Mutating a nanobody against SufE

The target was the cysteine desulfuration protein SufE from Crateriforma.

Target sequence: MIDEIVQDIEDCDDPREQFELLIELGDQAESLDDKWKIENFRVQGCTSNVWLVALPDDSSPSGLKFLADSDAHLVRGLVTLVLYLVKDKTAAEIAEYDFESKFDQLGLARHLSSARSNGLKSMADRVRQLSQMPAE

Starting nanobody, numbered sequentially like the target: QVQLQESGGGLVQAGGSLRLSCAASGSISSIKVMGWYRQAPGKQRELVAAIASYGGTNYANSVKGRFTISRDNAANTVYLQMNSLKPEDTAVYYCNVAIAPGVGYAYEYWGQGTQVTVSS

The predicted pose of the binder on its target:
Amino acid sequence: MIDEIVQDIEDCDDPREQFELLIELGDQAESLDDKWKIENFRVQGCTSNVWLVALPDDSSPSGLKFLADSDAHLVRGLVTLVLYLVKDKTAAEIAEYDFESKFDQLGLARHLSSARSNGLKSMADRVRQLSQMPAE
Amino acid sequence: QVQLQESGGGLVQAGGSLRLSCAASGSISSIKVMGWYRQAPGKQRELVAAIASYGGTNYANSVKGRFTISRDNAANTVYLQMNSLKPEDTAVYYCNVAIAPGVGYAYEYWGQGTQVTVSS
């Protein structure tokens, strides 16, 4: 289901249709418990509230499980896409992953406002930063 | 490591009250959230209430107005005052603590659970 929605986002030429697909993608995401919706987990640089939590997960290639949510439907889709792009990557692969080129390939830079594009970059940067933190 | 000890469960008649407590010890300096989950037989574990280190609270809709979460920061202890108890509140209640040693990164710790049984 999520794989199909992401493929449809990749194949889509129409910005309005792409935004609807992003909203649908976010609707498929697991909801985030309200306990995590505090300042410690809020992503800076986003005009909507975005929360992102990294938890240890030995079954993941990166060693982390990421949980995220937003109070804006489109932004919830964007953060879900970011998490999808890294779900099968090691920490080393995430460190070298070119998010900007992928977002350009998807047409997101052309279709999103400056504020949304900056927020998307902030979300991707946070995922990269968290994947590089040593286990304590 | 964080160690959690719950207490205060038991058997109570409908309409009654119980107070749960959970004391945290060990590496407790970066605790950001403390709270309670519950799991009834055959159901998924659900968040009941949580309190952030600086006082913000949230509650499941099913317990609002009946349950009150509070925290003693000096004792690193969280309390759940459960009033007007209903048979539907019967569950194992688990203390939960989230530690955030850095921005965005978290560890969760769970208590052993304490049984609450509400008879009609």

All structures and binding effects here are model predictions, not experimental findings.

Candidate 1 added V33Y, V103Q and G104L to the starting nanobody, which served as the reference. Val33 in CDR1 had rested against SufE Lys35. In CDR3, Val103 had grazed SufE Asn40, Arg126 and Leu130, while Gly104 made backbone hydrogen bonds with SufE Asn40 and Ala54. The variant was predicted to be a far worse binder. No reliable pose emerged, possibly because bulky replacements crowded the interface.

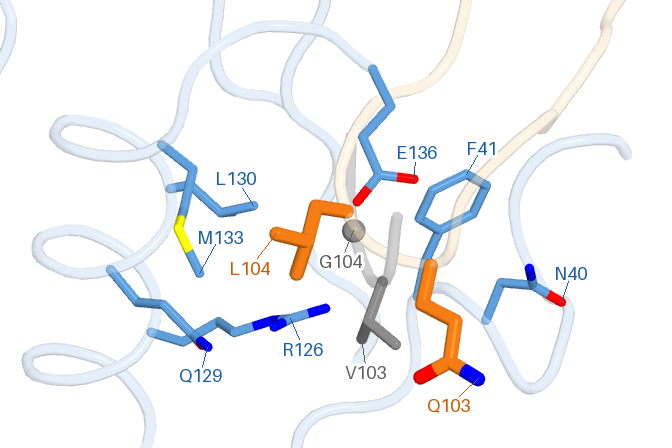
G104L and V103Q near SufE Asn40, Arg126 and Leu130, with old side chains gray, new ones orange and target residues blue. These views use one predicted model apiece and draw its polar contacts as dashes; a bond that most other predictions lack is treated as absent in the text.

Candidate 2 combined K32R, N96S, G102D and Y107H. Lys32 and Gly102 had skimmed SufE Asn40, Asn96 had hydrogen-bonded to SufE Lys35, and Tyr107 had lain on SufE Pro56 while bonding to the backbone of SufE Glu136. The computed consequence for complex formation was a large loss. Arg32 met SufE Asn40, Asp102 met SufE Met133, and Ser96 kept its bond. His107 lost the Glu136 bond, which may have contributed.

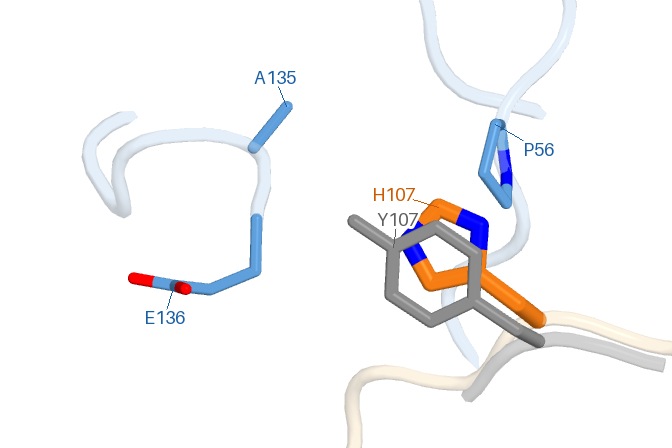
Y107H beside SufE Pro56 and Glu136.

Candidate 3 was Y105F, at a CDR3 tyrosine that had sat against SufE Ala54, Leu64 and Met133. With this mutation, binding was expected to be comparable, and the reference stayed. Phe105 kept those neighbors and added SufE Pro56 and Ala135. The hydroxyl seemed dispensable on this nonpolar patch.

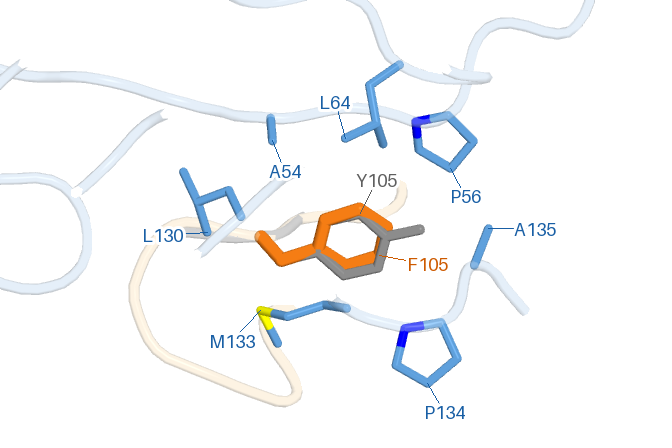
Y105F among SufE Ala54, Pro56, Leu64 and Met133.

Candidate 4 carried A50S, Y54N, A100V and A106Y. The first three positions had only brushed SufE, at Lys35, Ile38 and the Asn40/Phe41 pair respectively. Ala106 had nestled against SufE Trp36 and Phe41 and paired backbones with SufE Ala54. In predicted binding, the advantage went heavily to the reference. The model found no convincing pose. Tyrosine may have been too large for position 106, though it was not tested alone.

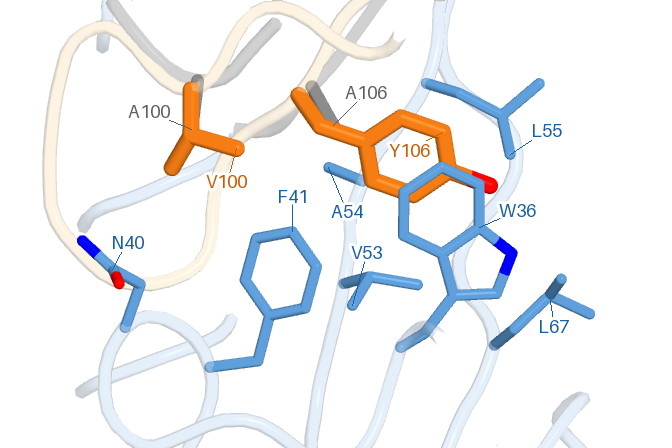
A106Y and A100V near SufE Trp36, Asn40 and Phe41.

Candidate 5 brought together Y54K, A100L and G104L. Tyr54 in CDR2 and Ala100 in CDR3 had lightly touched the target's Ile38 to Phe41 stretch, and Gly104 had supplied its backbone bonds. Modelled affinity trailed the reference by a wide margin. The complex was again unsettled, and G104L, shared with candidate 1, was a plausible suspect.

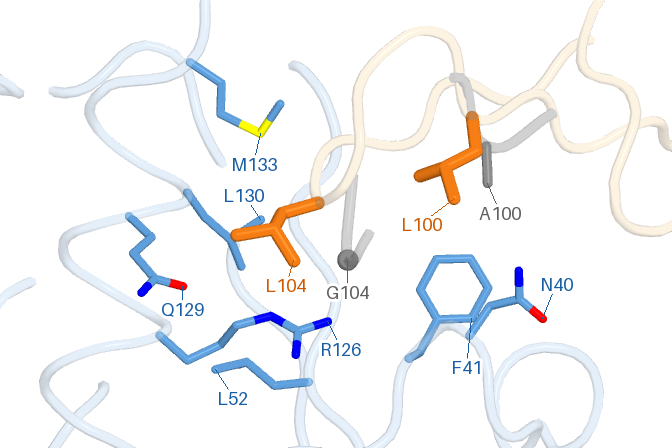
G104L and A100L near SufE Asn40, Phe41 and Leu130.

Candidate 6 contained V33Q, A50D and V103E. Val33 had leaned on SufE Lys35, Ala50 in CDR2 had grazed that lysine, and Val103 had sat loosely by SufE Arg126. This was predicted to be a much poorer binder. Neither acid formed a salt bridge. Gln33 still touched the lysine, but framework Tyr37 lost its hold on it and Asn58 left SufE Asp34. The polar replacements may have disturbed the fit around the lysine.

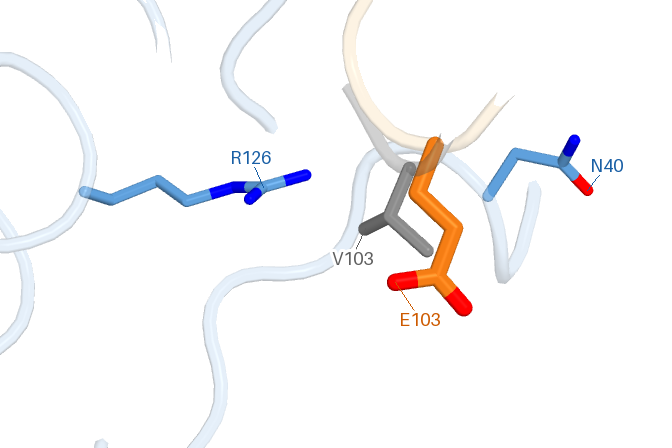
V103E beside SufE Asn40 and Arg126.

Candidate 7 was V33Y alone, replacing the valine against SufE Lys35. The predicted effect on complex formation was a large loss. Tyr33 still reached the lysine, but Asn58 came off SufE Asp34 and CDR3 contacts shifted. The ring probably needed more room than the site offered.

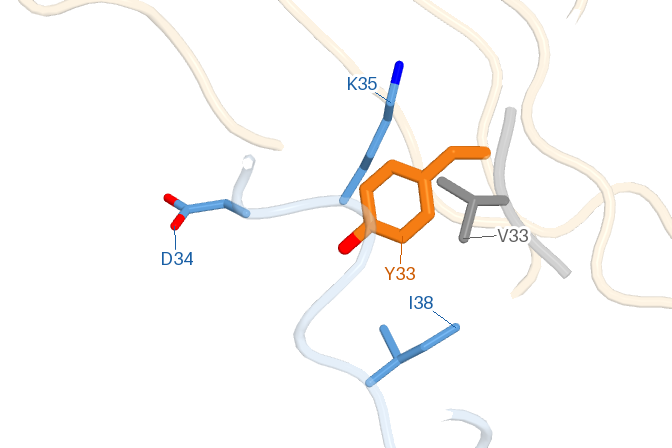
V33Y near SufE Asp34, Lys35 and Ile38.

Candidate 8 was E108P. Glu108 in CDR3 had formed a salt bridge with SufE Lys35 and rested on SufE Trp36. Binding was expected to be far poorer, and no dependable pose appeared. Proline removes the charge and constrains the backbone, and either could have been responsible.

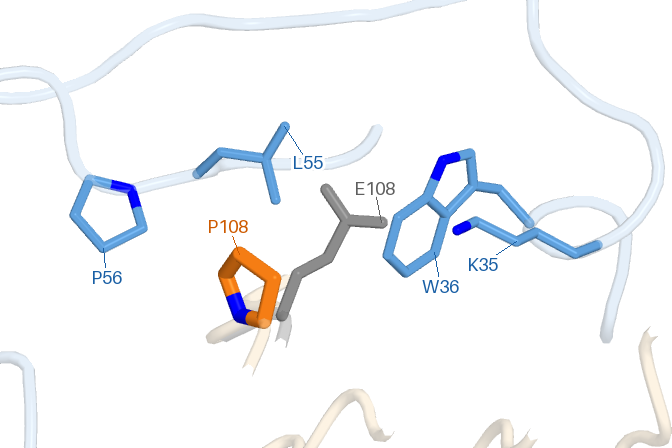
E108P beside SufE Lys35 and Trp36.

Candidate 9 combined N58I, Y105S and A106L. Asn58 in CDR2 had touched SufE Asp34, Tyr105 had covered the nonpolar patch, and Ala106 had fitted against SufE Trp36 and Phe41. The prediction strongly favored the reference. There was no trustworthy pose to inspect, but less nonpolar surface at 105 and crowding at 106 were both plausible causes.

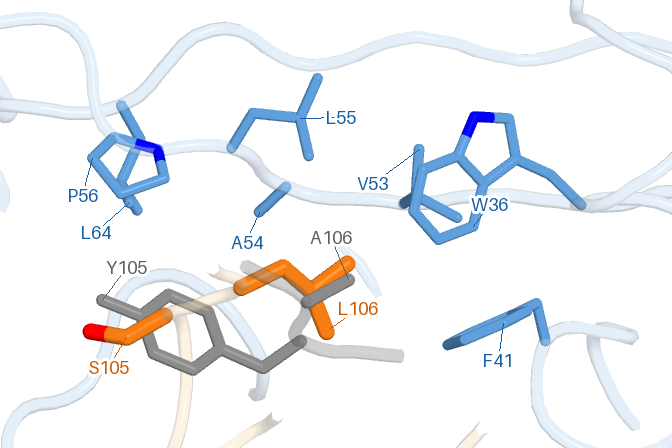
A106L and Y105S near SufE Trp36, Phe41, Ala54 and Leu64.

Candidate 10 was Y105G, removing the ring that lay on SufE Ala54, Leu64 and Met133. Computed affinity fell plainly short of the reference. Gly105 hardly reached the target, and neighboring Gly104 lost its backbone bonds. A side chain at 105 apparently both covered the patch and steadied the loop.

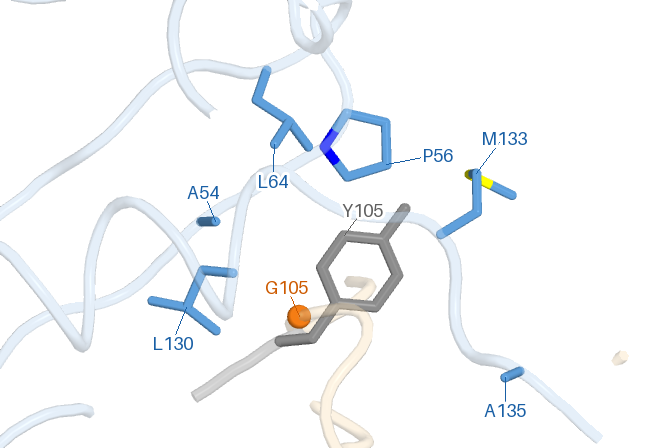
Y105G near SufE Ala54, Leu64 and Met133.

Candidate 11 was G104Y, at the glycine bonded to the backbones of SufE Asn40 and Ala54. The variant was predicted to bind far worse. Tyr104 lay against SufE Pro134 instead, and those bonds were gone. Close backbone pairing here likely depended on glycine's small size or flexibility.

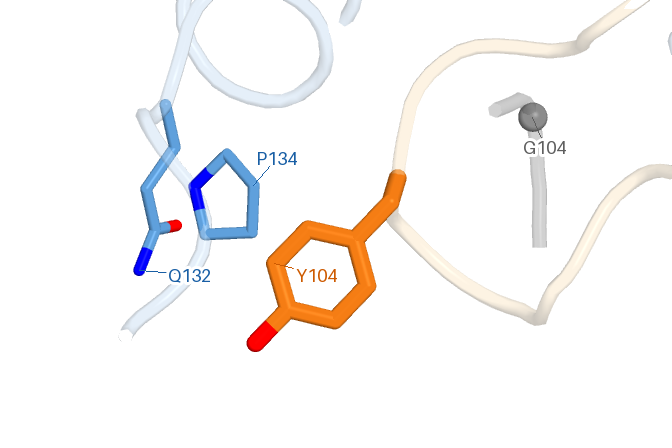
G104Y near SufE Gln132 and Pro134, with the old binder laid onto the new pose.

Candidate 12 was G102R, at a CDR3 glycine that had only skimmed SufE Asn40. The modelled result was a clear gain in binding, and this became the reference. Arg102 lay against SufE Met133, and Ala50 settled onto SufE Lys35. Both contacts had also appeared in candidate 2, so they were no guarantee. Arginine's reach and positive charge may have suited the region near SufE Glu136.

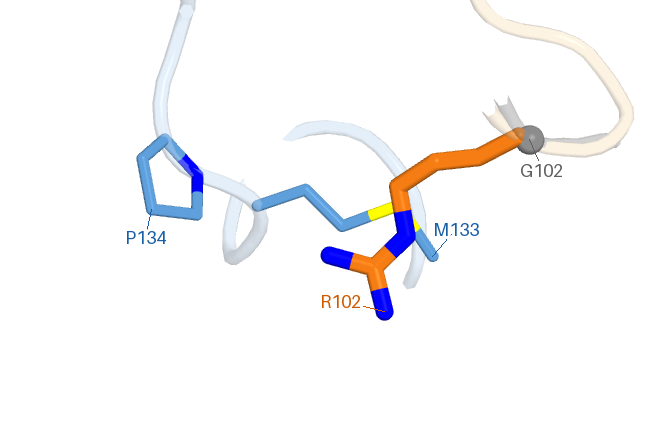
G102R beside SufE Met133 and Pro134.

Candidate 13 added N58I, A100I, V103I and E108T to this new reference. Asn58 had touched SufE Asp34, Ala100 and Val103 had brushed SufE Asn40, and Glu108 had paired with SufE Lys35. Binding was expected to be much weaker. The nanobody took a different pose, with Ile58 on SufE Arg128 and Gln132 and Ile100 on SufE Met133. Losing the salt bridge may have helped unseat it.

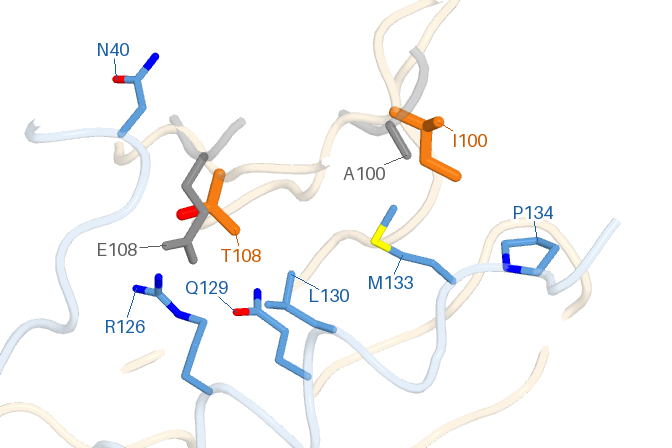
E108T and A100I near SufE Asn40, Arg126 and Met133, with the old binder laid onto the new pose.

Candidate 14 carried K32N, Y54L, N58G and A100V. Lys32, Tyr54 and Ala100 had been in light contact around SufE Ile38 and Asn40, and Asn58 had rested on SufE Asp34. The reference held a large predicted advantage. Val100 fitted against SufE Ile38, Asn40 and Phe41, but the other mutated residues made no lasting contact. Arg102 left SufE Met133 and Gly104 lost its bond to SufE Asn40, suggesting a costly loop shift.

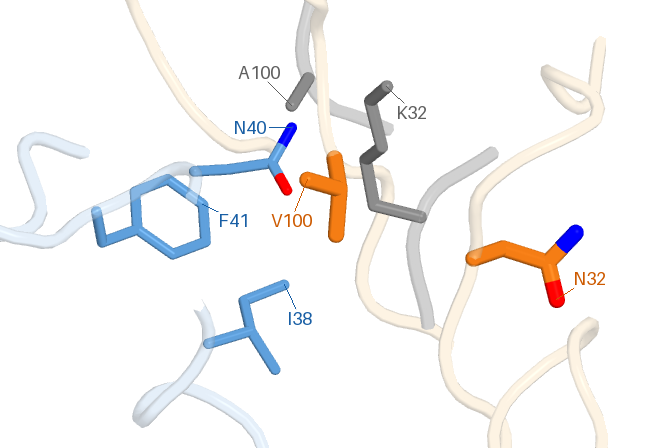
A100V and K32N near SufE Ile38, Asn40 and Phe41.

Candidate 15 combined R102D, V103S, Y105F and Y107F. Arg102 had lain on SufE Met133, Val103 loosely by SufE Arg126, and Tyr105 on SufE Ala54 and Leu64. Tyr107 had bonded to the backbone of SufE Glu136. Predicted affinity plainly trailed the reference. Ser103 gained hydrogen bonds to SufE Asn40 and Arg126, and Phe105 covered its patch, but Asp102 lost contact and Phe107 lacked the Glu136 bond. Those losses probably outweighed the gains.

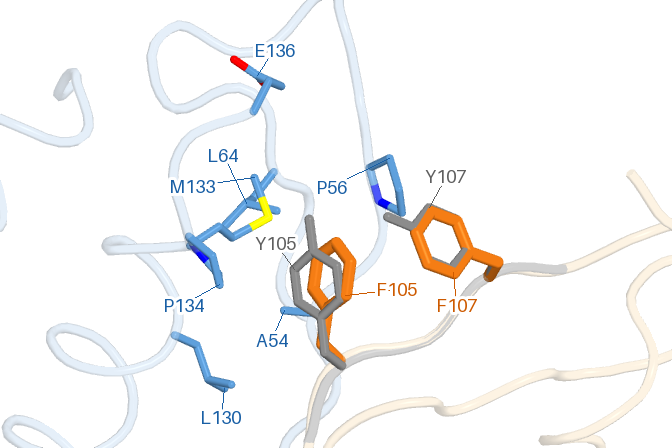
Y105F and Y107F near SufE Pro56, Leu64 and Glu136.

Candidate 16 contained Y54D, A98D, G104A and Y105F. Tyr54 had grazed SufE Ile38, Ala98 in CDR3 had sat on SufE Trp36, and Gly104 and Tyr105 had both engaged SufE Ala54. It was predicted to be a far worse binder, with no credible pose. Y105F had been tolerated earlier, so a charge against the tryptophan or a methyl at 104 seemed likelier causes.

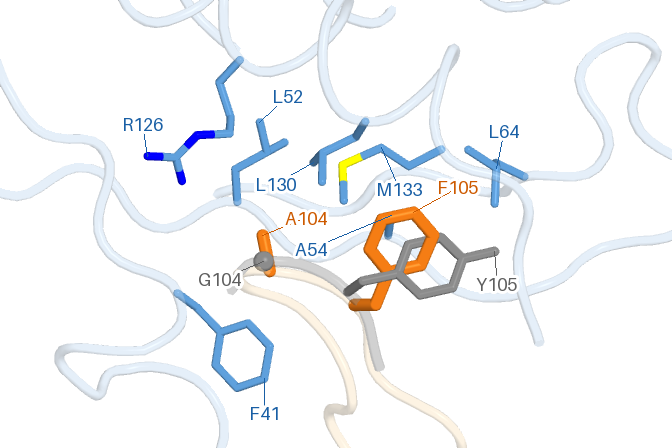
Y105F and G104A near SufE Phe41, Ala54 and Leu64.

Candidate 17 introduced N58S, V103P and Y105L. Asn58 had touched SufE Asp34, Val103 had been only loosely engaged near SufE Asn40, and Tyr105 had covered SufE Ala54 and Leu64. The computed effect on binding was a clear gain, making this the reference. Leu105 lay on SufE Ala54 and Met133, and Ala100 settled onto SufE Phe41, although Tyr107 lost its hydrogen bond. Ser58 and Pro103 hardly touched the target. Proline may have stiffened the loop usefully, but the contacts did not explain the gain.

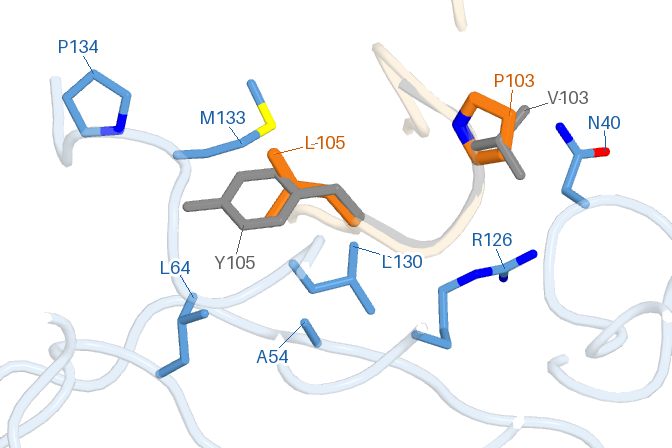
Y105L and V103P near SufE Asn40, Ala54 and Met133.

Candidate 18 added K32I, V33I, Y54S and A100E. In the reference, Lys32 had rested on SufE Asn40, Val33 on SufE Lys35 and Ala100 on SufE Phe41, while Tyr54 grazed SufE Ile38. Binding was expected to be clearly better, and the mutations were kept. Ile32 met SufE Phe41, Ile33 spanned SufE Lys35, Trp36 and Ile38, and Glu100 hydrogen-bonded to SufE Asn40. Ser54 stayed clear of the target, and Gly104 lost its Asn40 bond. Fuller nonpolar packing and the new polar contact probably helped, though no mutation was isolated.

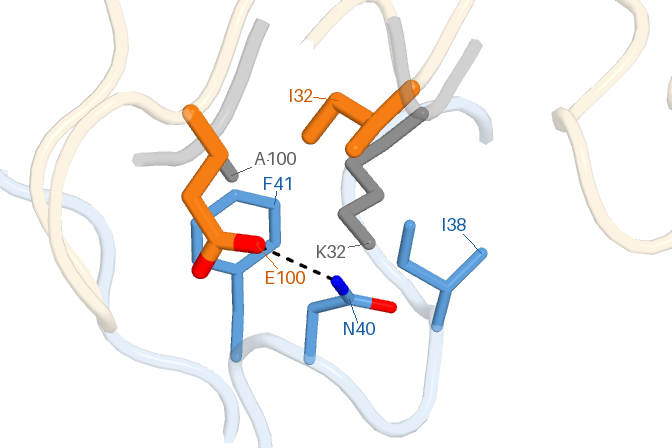
A100E and K32I near SufE Ile38, Asn40 and Phe41.

Candidate 18 was the best design overall, predicted to bind far better than the start. It carried K32I, V33I, Y54S, N58S, A100E, G102R, V103P and Y105L. In its confidently modelled complex, Arg102 formed a salt bridge with SufE Glu136, Tyr107 again bonded to that residue's backbone, and the Pro103 backbone bonded to SufE Arg126.

Final sequence: QVQLQESGGGLVQAGGSLRLSCAASGSISSIIIMGWYRQAPGKQRELVAAIASSGGTSYANSVKGRFTISRDNAANTVYLQMNSLKPEDTAVYYCNVAIEPRPGLAYEYWGQGTQVTVSS

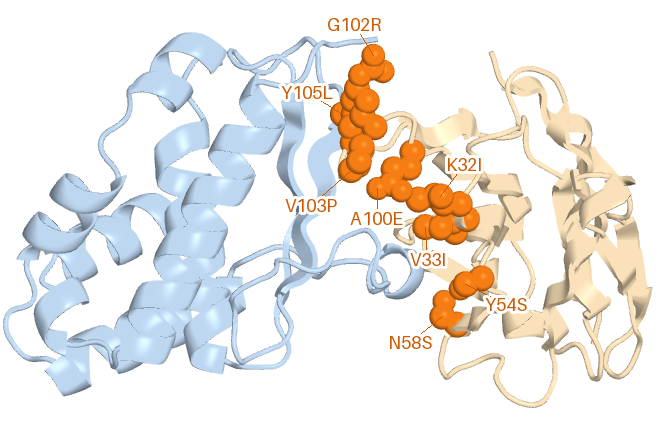
The final complex, with SufE pale blue, the nanobody pale orange and side chains that differ from the start as orange spheres.

The predictions favored a binder that surrounded SufE Lys35 with an acid at 108, hydrogen bonds from Tyr37 and Asn96, and a branched aliphatic residue at 33. They favored backbone pairing with SufE Ala54 through Gly104 and Ala106, small residues at 98 and 106 against SufE Trp36, and a sizeable nonpolar side chain at 105. Arginine at 102, facing SufE Met133 and Glu136, was the only gain shown by a single mutation. Ile32 and Glu100 by SufE Asn40 and Phe41, along with Pro103, were supported only in combination.

The predictions argued against tyrosine at 33 or 104, glycine at 105 and proline at 108. Less directly, they disfavored any side chain at 104, bulk at 106, aspartate at 102 and replacing Tyr107.